# A nanobody against a RimJ/RimL acetyltransferase, side chain by side chain

Let's begin with an arginine. It sits in a loop of our target, a bacterial protein N-acetyltransferase of the RimJ/RimL family, where it meets both CDR1 and CDR3 of the starting nanobody. Every structure here is modelled, and every effect on binding is a computed judgment of the predicted interface, with nothing measured.

Here is the target: MFQLETPQLVLRELTEEDAPLMLAVLNDADFLRNVGDRGVRTVDDARRYIVDGPMAMYRQYGFGMYRVELKDGTAIGLCGLVKRDGLDDVDIGFAFLPDFRGQGYALEAAEAVMQYAREQVALKRVVAITLPDNTPSVRLLEKIGLQPEGRITLPNDDDELLLMGWSATPTKN

And the starting nanobody: QLQLVESGGGLVQAGGSMRLSCAASRNIDIFPMGWHRQAPGKQRELVAKIYGESTDYADSVKGRFTISRDNTKNTVYLQMNSLKVEDTAVYYCAAKDYYGIGNYWGQGTQVTVSS

Here is the predicted structure of the unmutated complex.
């Protein structure tokens, strides 16, 4: 059973039983503002979203978005790796419920995911794409080693986004 | 990379009907899909969206427009009935990026409703 442990947290694969968590995250006001509305309205929609997204990604790539919980099992958010359609690089993503923000949990989870990405998945590059004015996310991404790499637009989309990236440094011969 | 191509636009008389199609370059099962429109001099606005069994519509089109999808054909449809001159716009198909921010957009198809 896949699992990452940190001093305060456990990260594990999502299952269909996590549909209430997914529904809450996808309809959180900050998620709607900063990421967008996926049209997921019911627990059944959220279950489908988990099956179609994270669960399929675990099978295809061996990684995905993970449930983040406290040691007592309390679900607090999502953090993990995603492979976006049409991009070569793997993204890191995170979204935490309101009551669990500003307490260092997101940083702790994201650091664990970055270590997993570098050491177990053996990625040479991790990226993130965010709104340029999403200052909390940019600060967190900088703390885990990503740096601004410029502005980008998706095909046929005029909205400008910020690309953040981390790349493995070359080793000495 | 996901590509979307709209078709089915054109000239129609007020009160008439028209169906728009959006063909995708790959399977769209996992994508929240939608239709937007941009009338001359206005901002692009959401018309309808669909994910799973859930649909949502702009108030201005409720009861007249229906979004649907045929995943076996990788196609999303917008059935537009009781068309009004105010529905004149370029209509864009959109797929919400499943894991991240942003949309994949088509090039658009013109719908012109004449009185």
């Amino acid at each position: 059973m896949f699992q990452l442990e940190t001093p305060q947290l456990v990260l594990r694969e999502l299952t269909e039983e996590d549909a209430p968590l997914m529904l809450a995250v996808l309809n959180d006001a900050d998620f709607l503002r900063n990421v967008g509305d996926r049209g997921v309205r019911t627990v059944d929609d959220a279950r489908r979203y988990i099956v179609d997204g994270p669960m399929a990604m675990y099978r295809q790539y061996g990684f995905g978005m993970y449930r983040v919980e406290l040691k007592d099992g309390t679900a607090i958010g999502l953090c993990g790796l995603v492979k976006r359609d049409g991009l070569d690089d793997v993204d890191i993503g995170f979204a935490f419920l309101p009551d669990f923000r500003g307490q260092g949990y997101a940083l702790e989870a994201a650091e664990a995911v970055m270590q997993y990405a570098r050491e177990q998945v053996a990625l040479k590059r991790v990226v993130a794409i965010t709104l340029p004015d999403n200052t909390p996310s940019v600060r967190l991404l900088e703390k885990i080693g990503l740096q601004p790499e410029g502005r980008i637009t998706l095909p046929n989309d005029d909205d400008e986004l910020l690309l953040m990236g981390w790349s493995a440094t070359p080793t000495k011969n | 990379q996901l590509q979307l191509v709209e078709s089915g636009g054109g000239l129609v008389q007020a009160g008439g009907s028209m169906r728009l199609s959006c063909a995708a370059s790959r399977n769209i099962d996992i994508f929240p899909m939608g239709w937007h429109r941009q009338a001359p001099g206005k901002q692009r606005e959401l018309v309808a969206k669909i994910y799973g069994e859930s649909t949502d519509y702009a108030d201005s089109v409720k009861g007249r427009f229906t979004i649907s999808r045929d995943n076996t054909k990788n196609t999303v449809y917008l059935q537009m009935n009781s068309l009004k001159v105010e529905d004149t716009a370029v209509y864009y198909c959109a797929a919400k990026d499943y894991y991240g921010i942003g949309n994949y957009w088509g090039q658009g198809t013109q719908v012109t409703v004449s009185s």

Counting sequentially along each chain, without an antibody numbering scheme, our arginine is target R38. The site also includes a helix carrying Y49 and D52, and a loop carrying R84 and D85. Mutations are always in the binder, and we compare each candidate with its parent, the best design up to that point.

## CDR1, the arginine and the helix

We start with P32->D in CDR1, which is predicted to be strongly deleterious. The proline rests against target R38, and with aspartate the nanobody has no reliable placement. An acid beside an arginine sounds attractive, but a charge may be a poor substitute for a compact nonpolar contact.

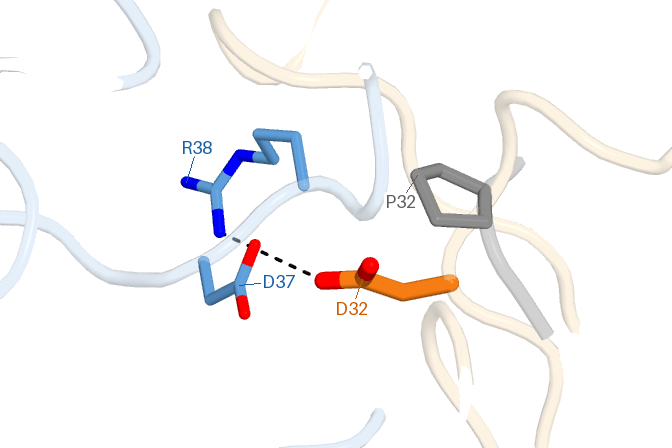
P32->D beside target D37 and R38, with the old side chain in gray, the new one in orange and target residues in blue. Throughout, dashed lines are the polar contacts of just the one model drawn; the text goes by what most predictions agree on, which may be fewer bonds.

Nearby, I30->S is predicted to be beneficial. Both side chains touch target D52, and a small hydroxyl plausibly suits that carboxylate better than a branched hydrocarbon does. Farther away, binder D97 gains packing against target R84, and binder Y104 against target D85. We carry S30 forward.

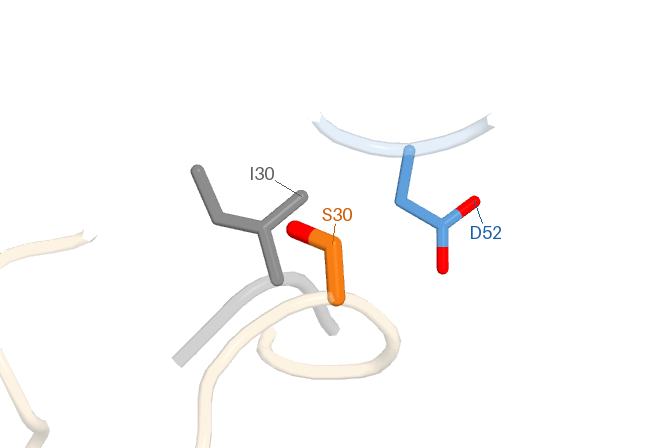
I30->S next to target D52.

## CDR3 and its neighbouring loops

Now take Y51->T in CDR2 with Y98->W and N103->L in CDR3. The prediction is strongly deleterious. In the parent, both tyrosines lie against the target helix and hydrogen-bond with its Y49, while binder N103 only grazes the target. No convincing complex emerges. Shrinking one ring while enlarging the other may spoil the fit, though we cannot separate the mutations.

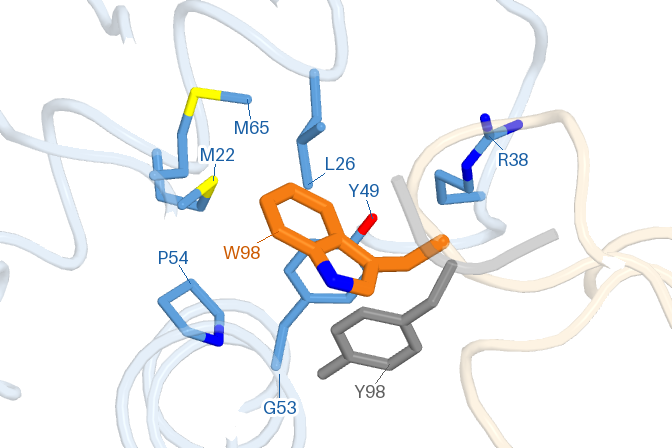
Y98->W among target R38, Y49, G53 and P54.

Combining K96->W, Y99->I and I101->M, all in CDR3, is also predicted to be strongly deleterious. The parent's lysine touches target G36 and R38, its tyrosine covers target P54 and V82, and its isoleucine reaches target I129, L131 and L161. The candidate cannot be placed with confidence, which suggests that hydrophobic replacements also need a suitable shape.

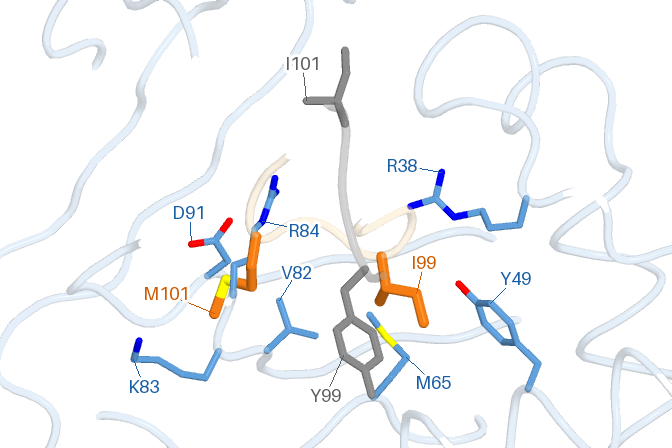
I101->M and Y99->I laid onto the parent's pose, near target R38, M65, V82 and R84.

What about P32->Y in CDR1, with D97->E and Y99->F in CDR3? This set is predicted to be highly deleterious, and its pose is uncertain. It adds bulk beside target R38, lengthens the acid that forms a salt bridge with target R84, and removes a hydroxyl near target P54 and V82. Any of these could be responsible.

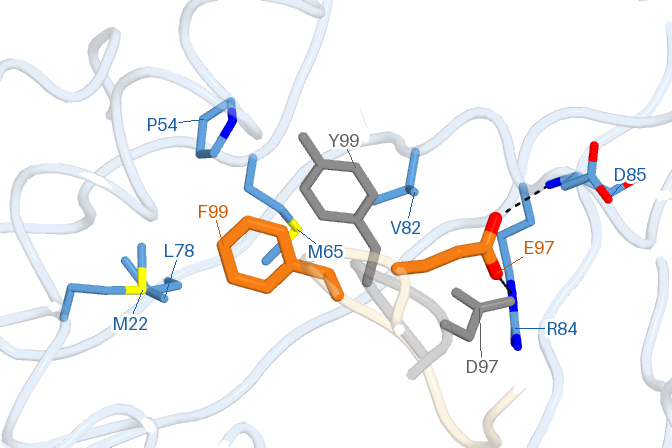
Y99->F and D97->E with target P54, V82, R84 and D85.

Next come S30->N and M33->I in CDR1 with K96->Y in CDR3, together predicted to be strongly deleterious. The asparagine still meets target D52, and neither residue at binder position 33 makes a lasting target contact. The tyrosine keeps target R38 but loses G36, while binder I101 picks up target V35. These modest changes don't explain so large a drop.

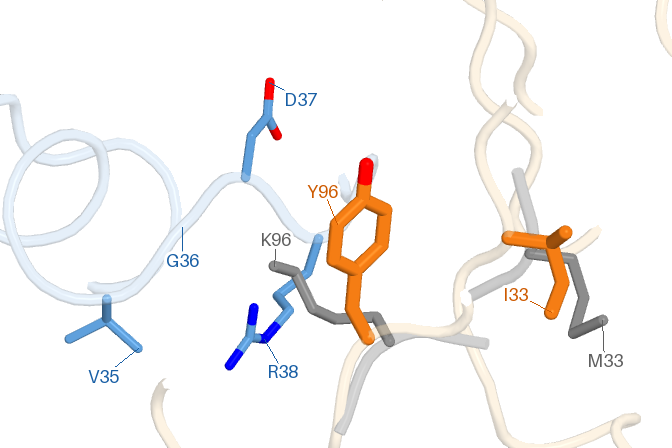
K96->Y and M33->I, shown with target V35 through R38.

## CDR3 and the nonpolar patches

Pairing Y98->F with I101->V is predicted to be beneficial. Without its hydroxyl, the ring keeps target Y49 and G53, leaves D52, and adds M22, P54 and M65, while its backbone gains a hydrogen bond to target R38. Valine preserves the isoleucine's contacts and adds target T130. Binder Y99 also gains contacts with target G93 and F94. Phenylalanine may suit the nonpolar methionines and proline, but the credit belongs to the pair, and both enter the parent.

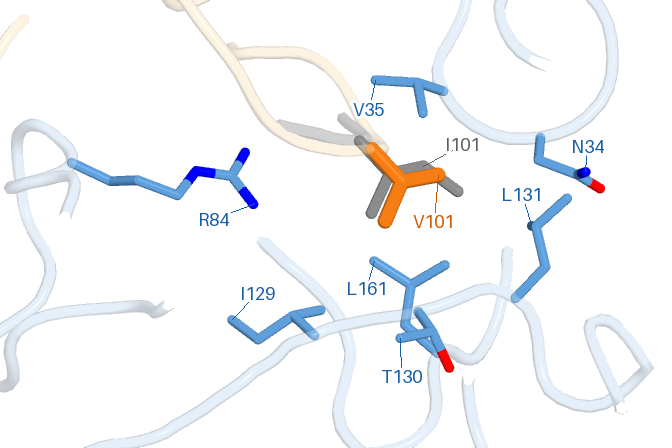
I101->V near target R84, I129, T130, L131 and L161.

From there, K96->W with V101->I is predicted to be strongly deleterious. Tryptophan removes a positive charge near target R38 but loses contact with D37. Isoleucine adds target V35, while binder F98 slips off target M22 and P54. Every candidate with an aromatic at position 96 has fared badly, so bulk there may disturb CDR3, although other mutations always accompany it.

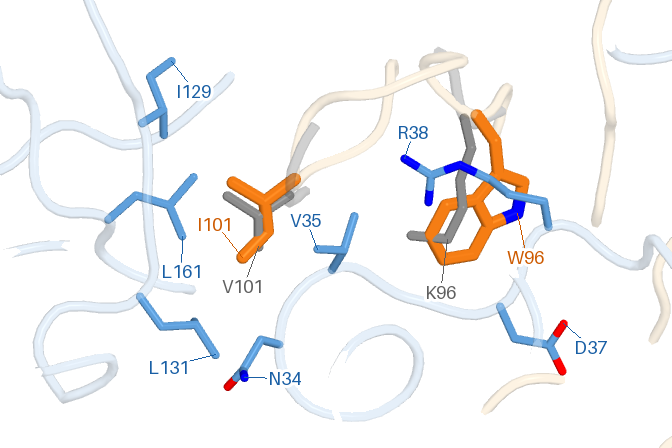
V101->I and K96->W with target V35, D37, R38 and L131.

## CDR2 and the charged rim

Consider Y51->V and S54->W in CDR2, plus F98->T in CDR3. The predicted effect is severely deleterious, with no dependable pose. Both rings that lie against target Y49 are gone, as is the serine that touches target R41 and hydrogen-bonds to D45. Short, branched side chains probably cannot cover the surface those rings do.

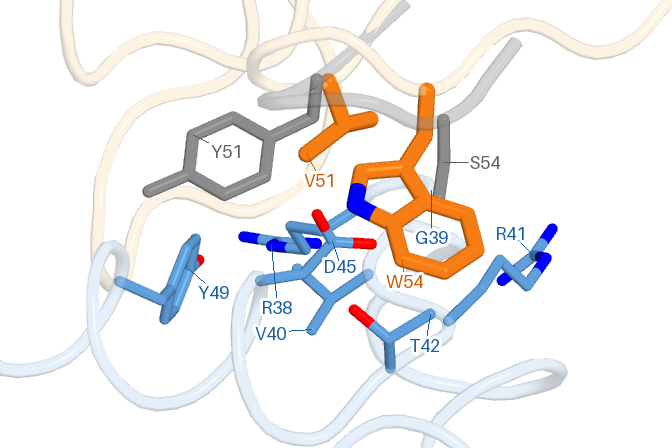
Y51->V and S54->W superimposed on the parent's pose, by target V40, R41, D45 and Y49.

R26->Y, Y51->E and D97->E, one in each CDR, are predicted to be strongly deleterious as a group. In the parent, the arginine pairs with target D85, the aspartate pairs with target R84, and the tyrosine contacts target D45 and D52. A glutamate near those acids might be repelled, but we have no trustworthy pose in which to check.

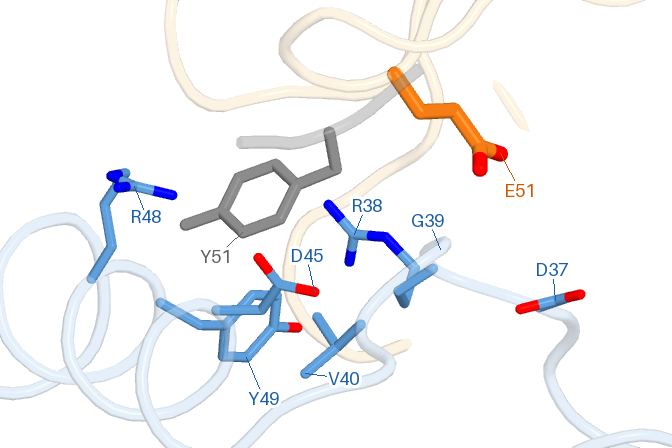
Y51->E among target V40, D45, R48 and Y49.

With S30->Y in CDR1 and D56->L in CDR2, the prediction is again strongly deleterious. A large ring replaces the serine at target D52, and leucine cannot keep the aspartate's salt bridge to target R41. The complex is left unresolved, so any relief from removing an acid near target D37 appears insufficient.

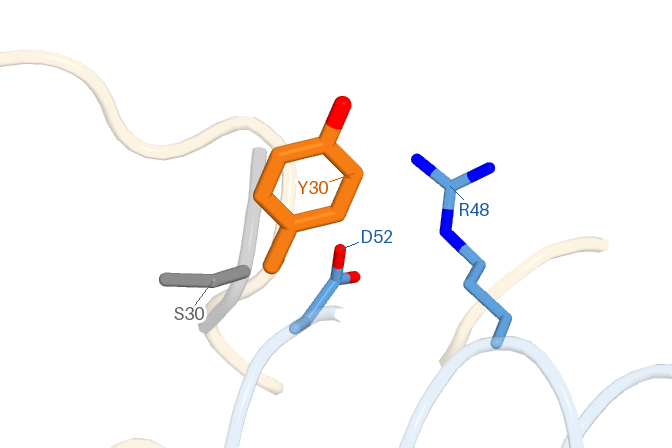
S30->Y overlaid on the parent's pose, beside target R48 and D52.

## CDR1 and CDR3 between the target's loops

P32->L, alone in CDR1, is predicted to be deleterious. Leucine keeps the contact with target R38 but loses Y49, and the nanobody shifts. Binder Y51 gains target G39, but binder L2 and R26 lose their hydrogen bond and salt bridge to target D85, which now has the like charge of binder D97 nearby. Those polar costs may outweigh the new packing.

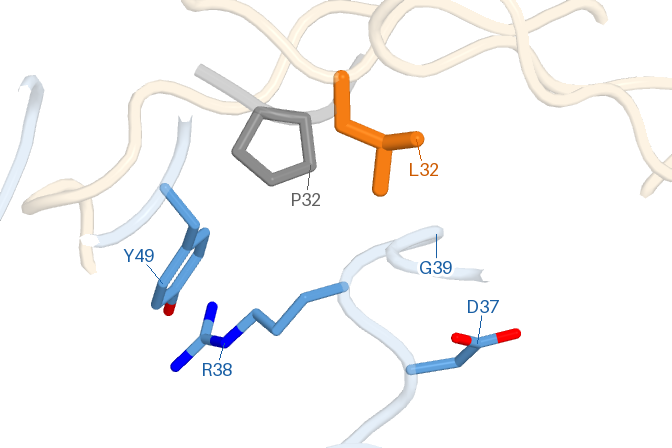
P32->L with target D37, R38, G39 and Y49.

Back in CDR3, V101->I with G102->R is predicted to be strongly deleterious. Position 101 loses its backbone hydrogen bond to target R84 and its contacts with I129 and T130. Where glycine hardly meets the target, arginine reaches target L154 and L161 but brings a positive charge close to R84. Crowding and repulsion are both plausible.

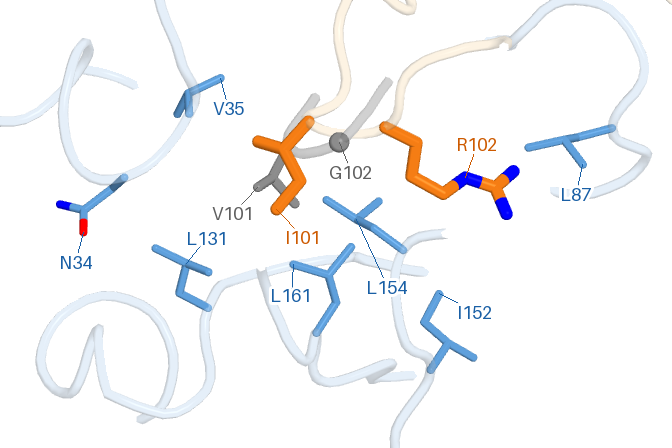
V101->I and G102->R near target V35, L131, L154 and L161.

Another candidate spans the CDRs with P32->G, G52->I and V101->L, and is predicted to be highly deleterious. It removes the proline ring from target R38 and Y49, adds bulk near target D45 and R48, and reshapes the contact with target I129 and L161. No clear binding arrangement is predicted, so the cause stays open.

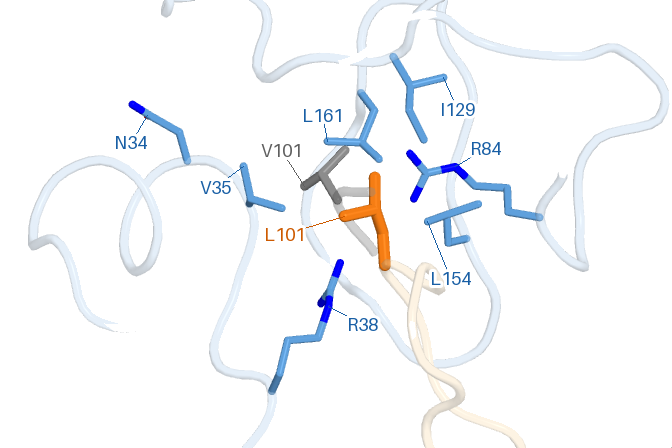
V101->L with target V35, R84, I129 and L161.

Now combine P32->L in CDR1 with F98->Y and G100->S in CDR3. This is predicted to be beneficial. The pose shifts, with leucine on target R38, and binder L2 and R26 again release target D85. The restored tyrosine keeps target Y49, G53 and P54, trades M22 and M65 for M57, and makes its backbone hydrogen bond to R84 instead of R38 and Y49. Serine loses the glycine's backbone bond to target R38 and only brushes R84.

Notice that leucine alone is predicted to be deleterious in the same parent. One or both CDR3 mutations therefore change the balance, perhaps by fitting the loop to the shifted pose. We keep all three.

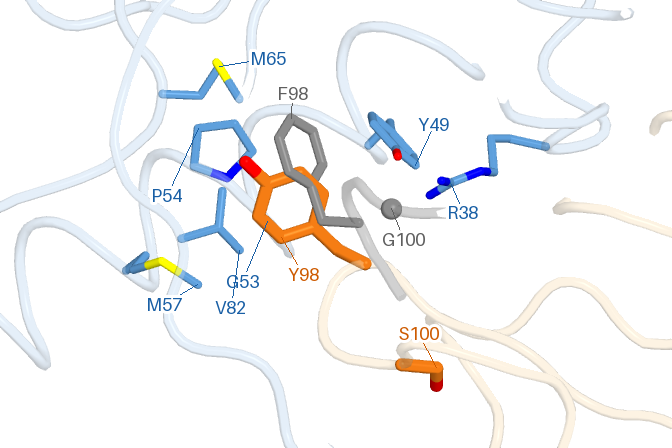
F98->Y and G100->S among target R38, Y49, P54 and M57.

On this parent, E53->S in CDR2 with V101->I and Y104->W in CDR3 is predicted to be neutral. Serine hydrogen-bonds to target D45, which the glutamate scarcely reaches, while tryptophan gives up the tyrosine's hydrogen bond to target D85. Isoleucine touches the same residues that valine does in this pose, target R84, G86, L87 and L154. Gains and losses may cancel, and the parent stays.

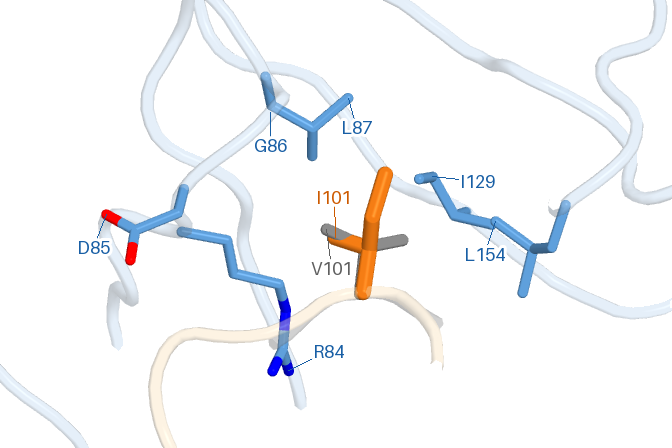
V101->I beside target R84, G86, L87 and L154.

## The whole interface

The best design in the series differs from the start by I30->S, P32->L, G100->S and I101->V. Its predicted binding is far better, and its interface is modelled with confidence.

Here is its sequence: QLQLVESGGGLVQAGGSMRLSCAASRNIDSFLMGWHRQAPGKQRELVAKIYGESTDYADSVKGRFTISRDNTKNTVYLQMNSLKVEDTAVYYCAAKDYYSVGNYWGQGTQVTVSS

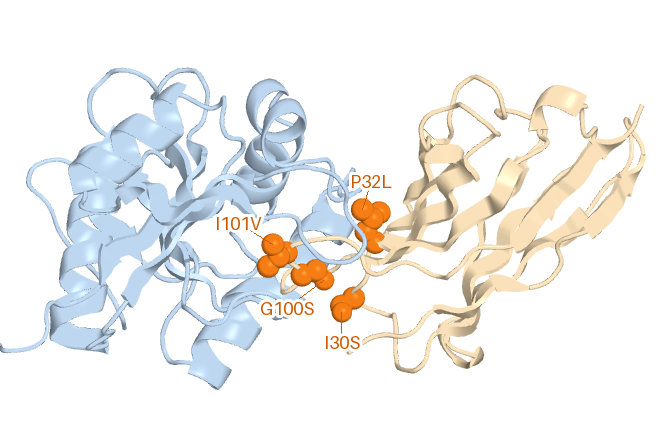
The final complex, with the target in pale blue, the binder in pale orange and side chains that differ from the start as orange spheres.

So what does this target want? The predictions favor aromatic rings along its helix: binder Y51 against target D45, R48 and Y49, phenylalanine or tyrosine at 98, depending on the pose, against target Y49, G53 and P54, and binder Y99 beside target M57. They favor a small polar residue at 30, facing target D52. The best design has valine at 101, where isoleucine also seems tolerated in the final pose. Against target R38, they favor proline at 32, or leucine when Y98 and S100 accompany it.

Around that core, the favored design keeps polar partners: binder K49 for target D37, S54 for target D45, D56 for target R41 and Y104 for target D85, with framework W105 against target N156.

The predictions disfavor aspartate at 32. With less certainty, because the mutations come in groups, they also disfavor losing the rings at 51 and 98, aromatics at 30 or 96, and arginine at 102. And they favor judging neighbouring loops together, since a mutation that costs predicted binding on its own can belong to the best combination.